Tuning a minibinder against a SinR-like protein

A histidine stands at the head of a helix in the SinR-like protein from Hyphomicrobium, just where a strand ends. That strand, the helix and the neighboring loops formed the site for a 73-residue minibinder. All structures and binding effects described here came from computation, not from experiment.

The target sequence, possibly one domain of the protein: MAHYAISFEVRDLRHSPHIRTKLEGMGAVRLLEALWVLTSPKSAPQIRDELQKMIDLDDSLAVIELKAGSYWSCLRAKHAGVMWLKRSIAY

The starting binder: MNEPMTFDEAVDFVMEIAEERGAEEILWDSDNRPGATEAVEIAYPALSPTKTLKIVLEGKNGLYTATEIVELN

Predicted structure:
């Protein structure tokens, strides 16, 4: 199992619900409006490939693995995402 | 209220207030140092307008105390 931060930028807002629904189905939780956190056995490229099916060719997506022991800090971040960080990325 | 809490107990305290007020959003100022001071904003509907309650949880020796509970706006 690995931990990821995932962010996206979509130009056509009609497509934003599709990627959000996909992220929820993968077990991701929202930390900020367009920043999600996920625990998964899949690799970063595998997660990217699944998510790119939900966005357009000119949209943007990043999947970044988070390591245990990494330092993080949040300001006015969403409850579920902060609880995930506390559980998953302990100092 | 003056009794130190574990972080899980502090979350339970916050969530009980949030449920009582019918919270629409819960936002945290937080980091992953043990015992760091945490802050949480609970946005909830009121008669008019929507209000926000801010709770500061001061950390000492891995335990947390609610040191501020302030209604914003």
């Amino acid at each position: 199992m690995a931990h990821y931060a995932i962010s996206f930028e979509v130009r056509d807002l009609r497509h934003s619900p599709h990627i959000r629904t996909k992220l929820e189905g993968m077990g991701a939780v929202r930390l900020l409006e367009a920043l999600w956190v996920l625990t998964s056995p899949k690799s970063a490229p595998q997660i990217r490939d699944e998510l790119q099916k939900m966005i357009d060719l000119d949209d943007s997506l990043a999947v970044i693995e988070l390591k245990a022991g990494s330092y993080w800090s949040c300001l006015r971040a969403k409850h579920a995402g902060v609880m995930w960080l506390k559980r998953s990325i302990a100092y | 209220m003056n009794e130190p809490m574990t972080f899980d107990e502090a979350v339970d305290f916050v969530m009980e207030i949030a449920e009582e007020r019918g919270a629409e959003e819960i936002l945290w100022d937080s980091d992953n140092r043990p015992g760091a001071t945490e802050a949480v904003e609970i946005a909830y509907p009121a008669l008019s307008p929507t209000k926000t309650l801010k709770i500061v949880l001061e950390g000492k020796n891995g335990l947390y105390t609610a040191t501020e509970i302030v209604e914003l706006n």

The binder's first strand paired with the target's strand. Binder Trp28 hydrogen-bonded to that histidine, His79, and lay against target Val82 and Met83, while binder Asn32 reached into the target's loops. Every mutation below is in the binder, and each design was compared with the template, the best design up to that point.

Asn73→Gln left predicted affinity about the same. Neither amide held a contact from the binder's final loop position. Binder Leu27 slipped off target Ala77, and the starting design remained the template.

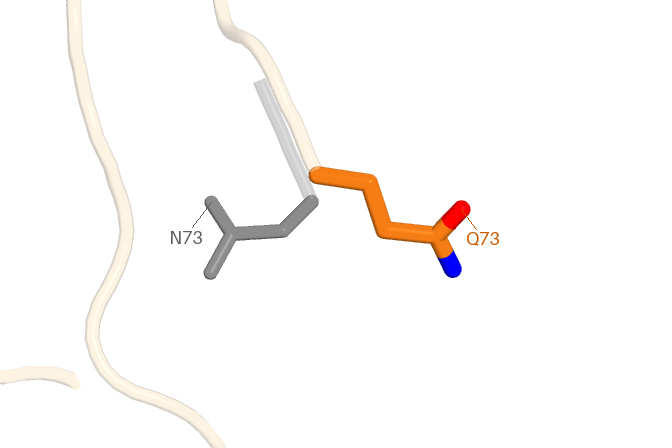
Asn73→Gln, with no target residue near enough to draw; close-ups show old side chains in gray, new ones in orange and target residues in blue. Only one of the repeated predictions is pictured each time, with dashes for its possible hydrogen bonds; only those that persist from model to model count as bonds in the text.

With Leu27→Asn, Arg33→Ala and Glu38→Asp, the binder was predicted to bind more weakly. In the template, strand residue Leu27 lay along target Arg76, Ala77 and Lys78, loop residue Arg33 touched target Tyr71, and Glu38 in the second strand paired with target Lys86. The mutant could not be placed reliably, so the cause stayed unclear.

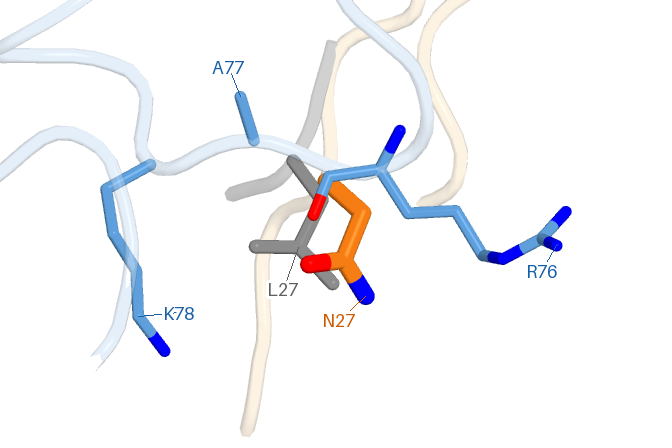
Leu27→Asn beside target Arg76, Ala77 and Lys78.

Val56→Ile made no real difference to predicted affinity. This third-strand position had no lasting target contact in either form, although binder Ser30 lost its hydrogen bond to target Lys86. The template stood.

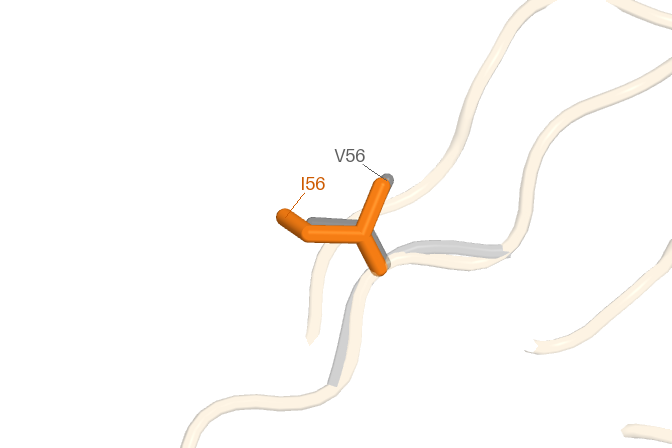
Val56→Ile, with no target residue in range.

Leu27→Met and Asp29→Glu, both in the pairing strand, were together computed to be neutral and were not kept. Methionine still covered target Arg76 and Ala77 but missed Lys78. Glutamate stayed against target Leu75 and gave up the hydrogen bond to the Arg76 backbone, which suggests that bond was dispensable.

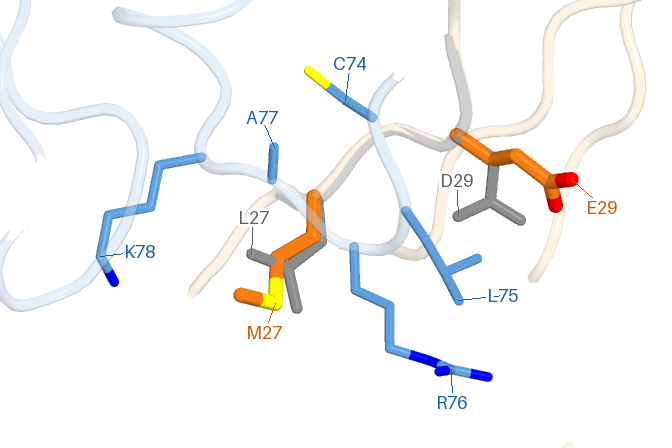
Leu27→Met and Asp29→Glu along target Cys74 to Lys78.

Ser30→Ala with Asn32→Ser left predicted affinity, and the template, unchanged. Alanine kept the strand's backbone bond to target Cys74 and traded the Lys86 hydrogen bond for contact with Trp72. The short serine still bonded to target Trp72 but lost asparagine's links to Ser70, Ile89 and Tyr91.

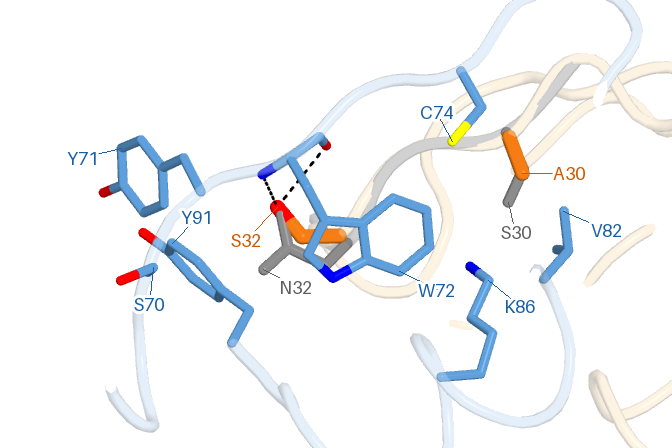
Asn32→Ser and Ser30→Ala near target Tyr71, Trp72, Cys74 and Lys86.

Glu41→Ser raised predicted affinity, and this design became the template. The second-strand glutamate had formed a salt bridge with target Arg76, whereas serine made no lasting contact. Exposed salt bridges can be worth little, since both charges must shed water, but the contacts did not explain the gain.

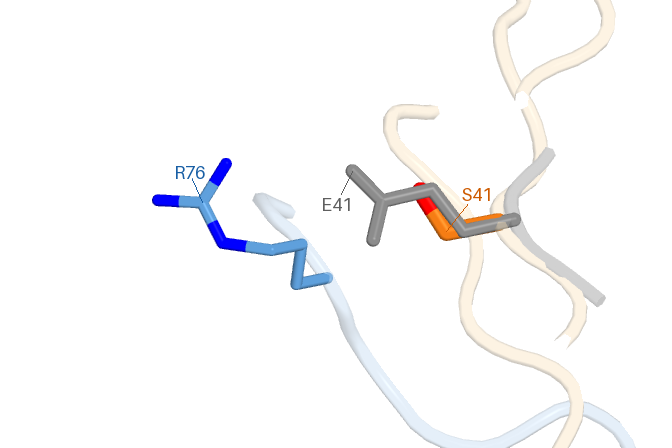
Glu41→Ser opposite target Arg76.

Glu25→Asp with Asn32→Ser was computed to be unfavorable. Aspartate preserved the first strand's salt bridge to target Lys78. Serine again lost the bonds to the target's Ser70 and Ile89 backbones, and binder Asp31 let go of target Lys86. Since Ser32 had been tolerated in different company, it could not be blamed alone.

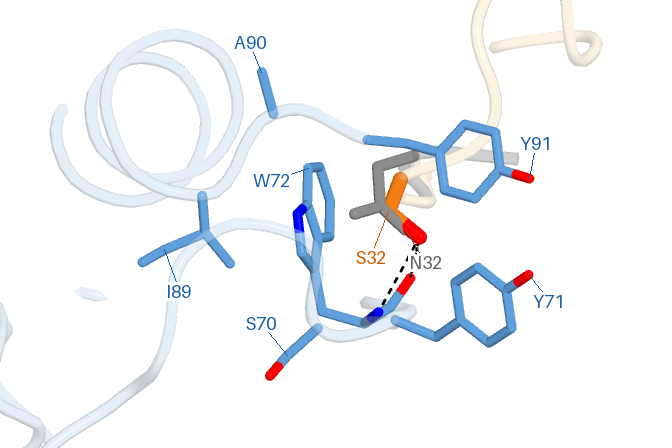
Asn32→Ser among target Ser70, Tyr71, Trp72, Ile89 and Tyr91.

After Arg21→Glu and Ile26→Val, predicted affinity rose sharply, and both passed into the template. Position 21, in the binder's helix, had no steady contact either way. Valine, well suited to strands, kept the backbone bond to target His79 without packing against it. Elsewhere, binder Pro34 met target Tyr71, binder Tyr44 met Arg76, and binder Ser41 replaced Glu38 as a partner of Lys86. The binder may have seated itself better, but neither mutation could be credited separately.

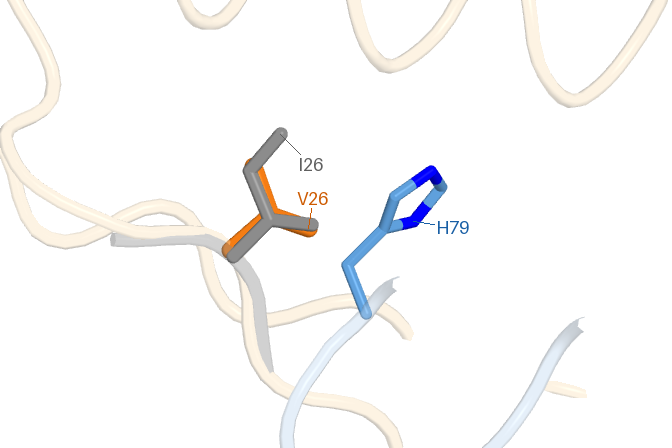
Ile26→Val next to target His79.

Asp31→Leu with Asn32→Leu was predicted to bind far more weakly. At the strand's end, Leu31 touched target Ser73 as aspartate had. Leu32 still lay against target Tyr71, Trp72 and Tyr91, but all the hydrogen bonds at that position vanished. A hydrocarbon side chain cannot satisfy backbone polar groups as an amide can, which may account for the loss.

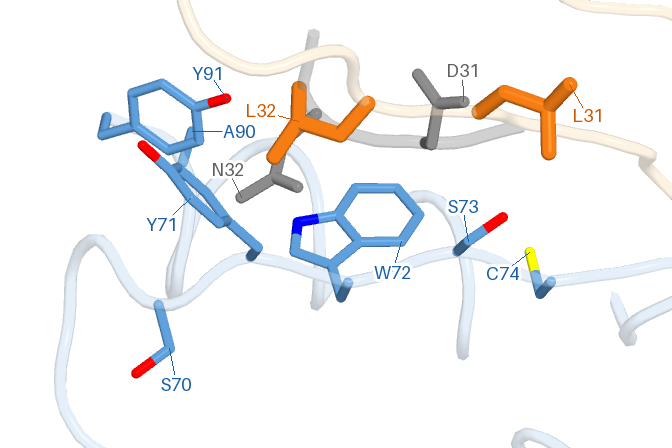
Asn32→Leu and Asp31→Leu against target Ser70 to Cys74 and Tyr91.

Combining Met15→Arg, Leu27→Ile and Asn32→Asp caused a large decrease in predicted affinity. No trustworthy pose emerged, leaving only hypotheses. Arginine put a charge where the helix's methionine had touched target His79, isoleucine added branching in the pairing strand, and aspartate lacked asparagine's ability to donate side-chain hydrogen bonds.

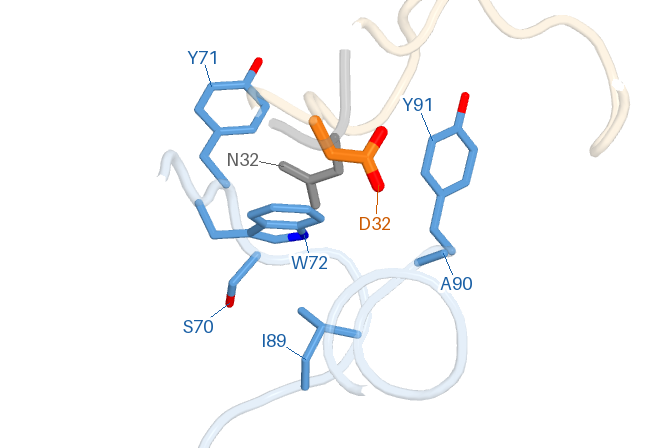
Asn32→Asp by target Ser70, Trp72 and Ile89.

Arg33→His, on its own, lowered predicted affinity steeply. The loop arginine had only grazed target Tyr71 and Tyr91, and histidine actually packed against Tyr71. However, binder Pro34 lost that tyrosine, and binder Ser30 and Ser41 both lost target Lys86. The ring may have displaced the loop at its neighbors' expense.

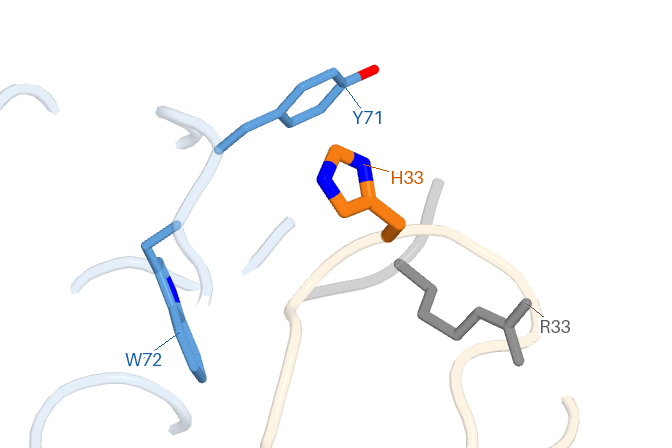
Arg33→His near target Tyr71 and Trp72.

Glu25→Tyr and Asn32→Gly were computed to be strongly unfavorable together. Uncharged tyrosine only brushed target Lys78, ending the salt bridge, and glycine retained just the backbone bond to target Trp72. The contacts recently gained by binder Pro34, Ser41 and Tyr44 also disappeared, though some older ones returned. Both ends of the pairing strand had apparently loosened.

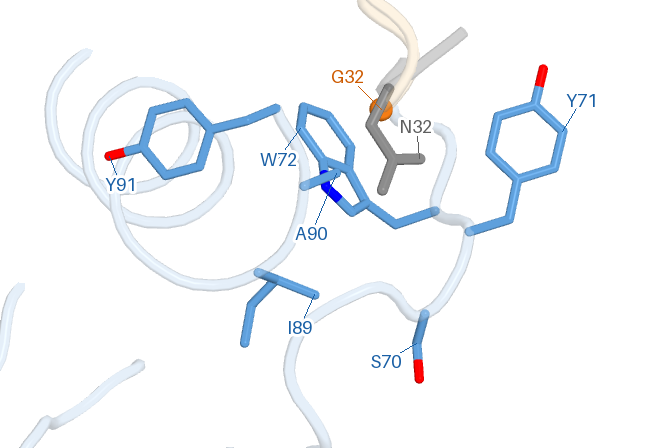
Asn32→Gly facing target Ser70, Tyr71, Trp72 and Tyr91.

With Phe7→Lys and Glu25→Lys, predicted affinity fell. The helix's phenylalanine had rested on target Met83 and Lys86, but Lys7 scarcely reached Lys86, and Lys25 made no bridge to target Lys78. Lost nonpolar contact and like charges near the target's lysines were both plausible causes.

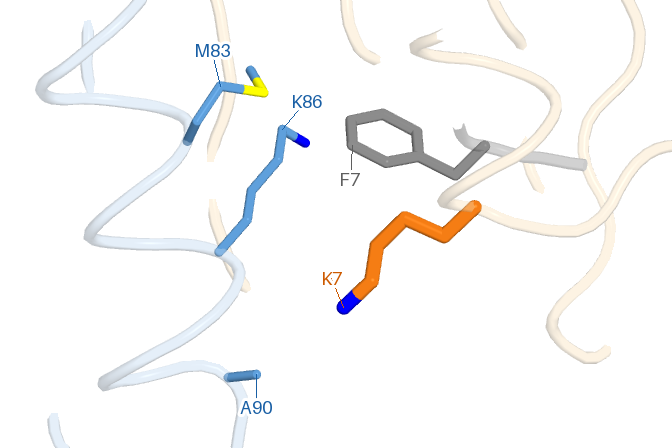
Phe7→Lys near target Met83, Lys86 and Ala90.

Leu27→Glu with Asp29→Glu had little effect on predicted affinity and was not adopted. Glu27 lay along target Arg76 and Ala77 and formed a salt bridge with Lys78. Glu29 again touched target Leu75 without bonding to the Arg76 backbone, so gain and loss may have cancelled.

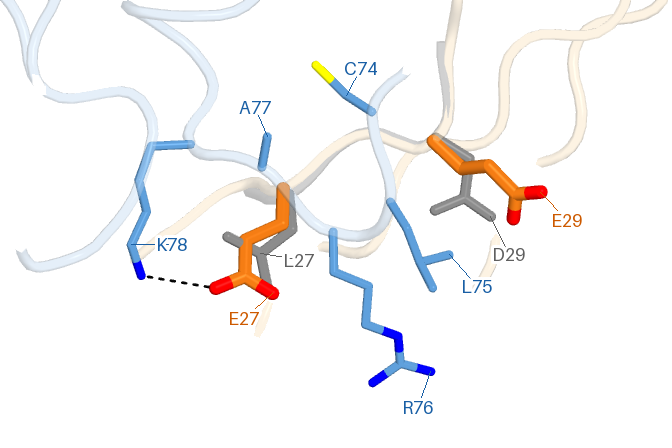
Leu27→Glu and Asp29→Glu across from target Cys74 to Lys78.

Arg33→Lys and Pro45→Leu were computed to be about neutral, so the template stayed. Neither the loop lysine nor the second-strand leucine held a target contact. Binder Ser41 lost target Lys86, but Pro34 kept Tyr71, perhaps because flexible lysine disturbed the loop less than histidine had.

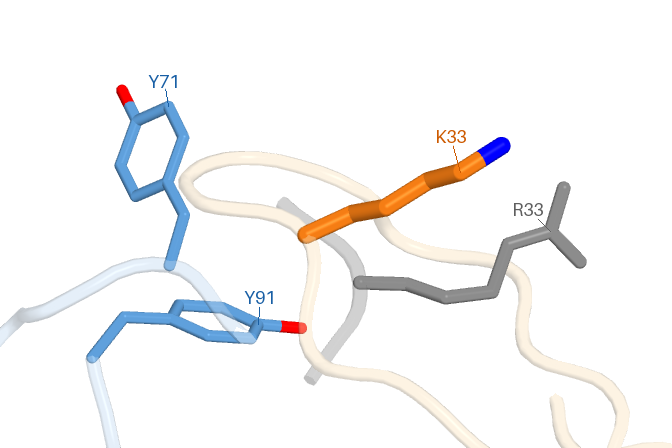
Arg33→Lys near target Tyr71 and Tyr91.

Met15→Phe with Ser30→Pro decreased predicted affinity. Phenylalanine touched target His79 as methionine had. Proline added packing on target Cys74 and Val82 but could not hydrogen-bond to Lys86. Binder Val11 also left target Met83, and binder Val26 lost its backbone bond to His79, suggesting that the bulkier ring or the rigid proline had shifted the fit.

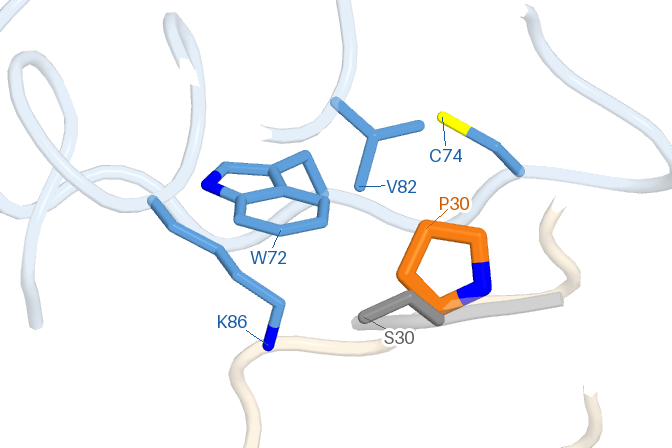
Ser30→Pro among target Trp72, Cys74, Val82 and Lys86.

Met1→Gly, Asn2→Gly and Ala66→Val gave a design predicted to bind more tightly, and it became the template. Neither the N-terminal positions nor position 66 in the fourth strand held a target contact, and binder Ser41 lost target Lys86. Valine may have steadied the binder's sheet, but the contacts offered no explanation.

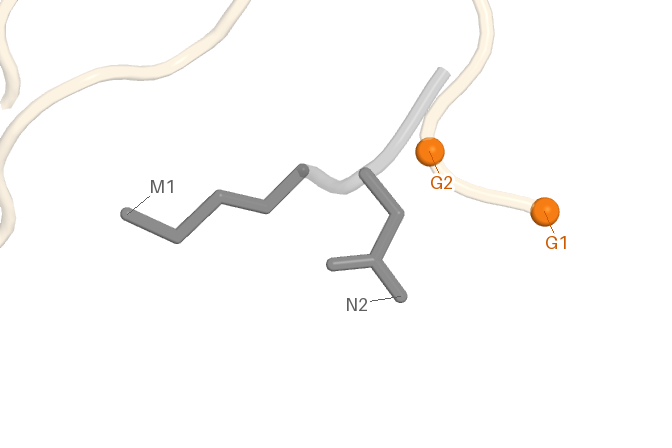
Met1→Gly and Asn2→Gly, with the old binder laid onto the new pose and no target residue in range.

That design was the best overall, predicted to bind far more tightly than the start and with a confidently modelled interface. It carried Met1→Gly, Asn2→Gly, Arg21→Glu, Ile26→Val, Glu41→Ser and Ala66→Val.

Its sequence: GGEPMTFDEAVDFVMEIAEEEGAEEVLWDSDNRPGATEAVSIAYPALSPTKTLKIVLEGKNGLYTVTEIVELN

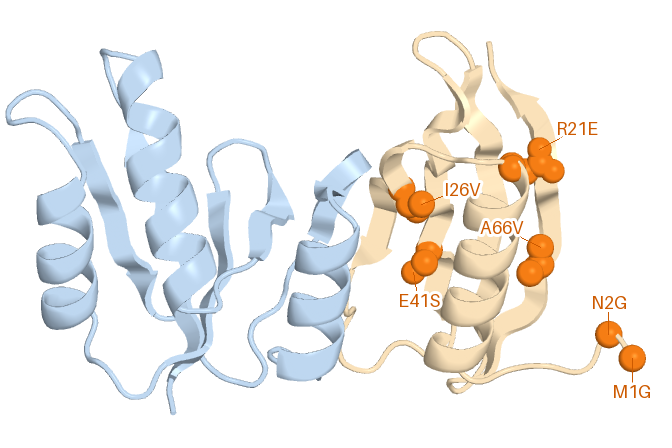
The final complex, with the target pale blue, the binder pale orange and side chains changed from the start as orange spheres.

The predictions favored a binder strand whose backbone paired with target Cys74 through His79. Binder Trp28, never mutated, joined nonpolar Phe7, Val11 and Met15 in covering the target's helix. Glutamate suited binder position 25, opposite target Lys78, and asparagine suited position 32, where it bonded to the target's loop backbones. Binder position 27 accepted leucine, methionine or glutamate, position 29 either acid, and position 33 a long, flexible basic residue. Serine was preferred to glutamate at 41, and valine at 26 was favored alongside glutamate at 21.

The clearest thing to avoid was histidine at binder position 33. Leucine, aspartate or glycine at 32, positive charges at 7, 15 or 25, and proline at 30 also looked unfavorable, although each was tested only alongside other mutations.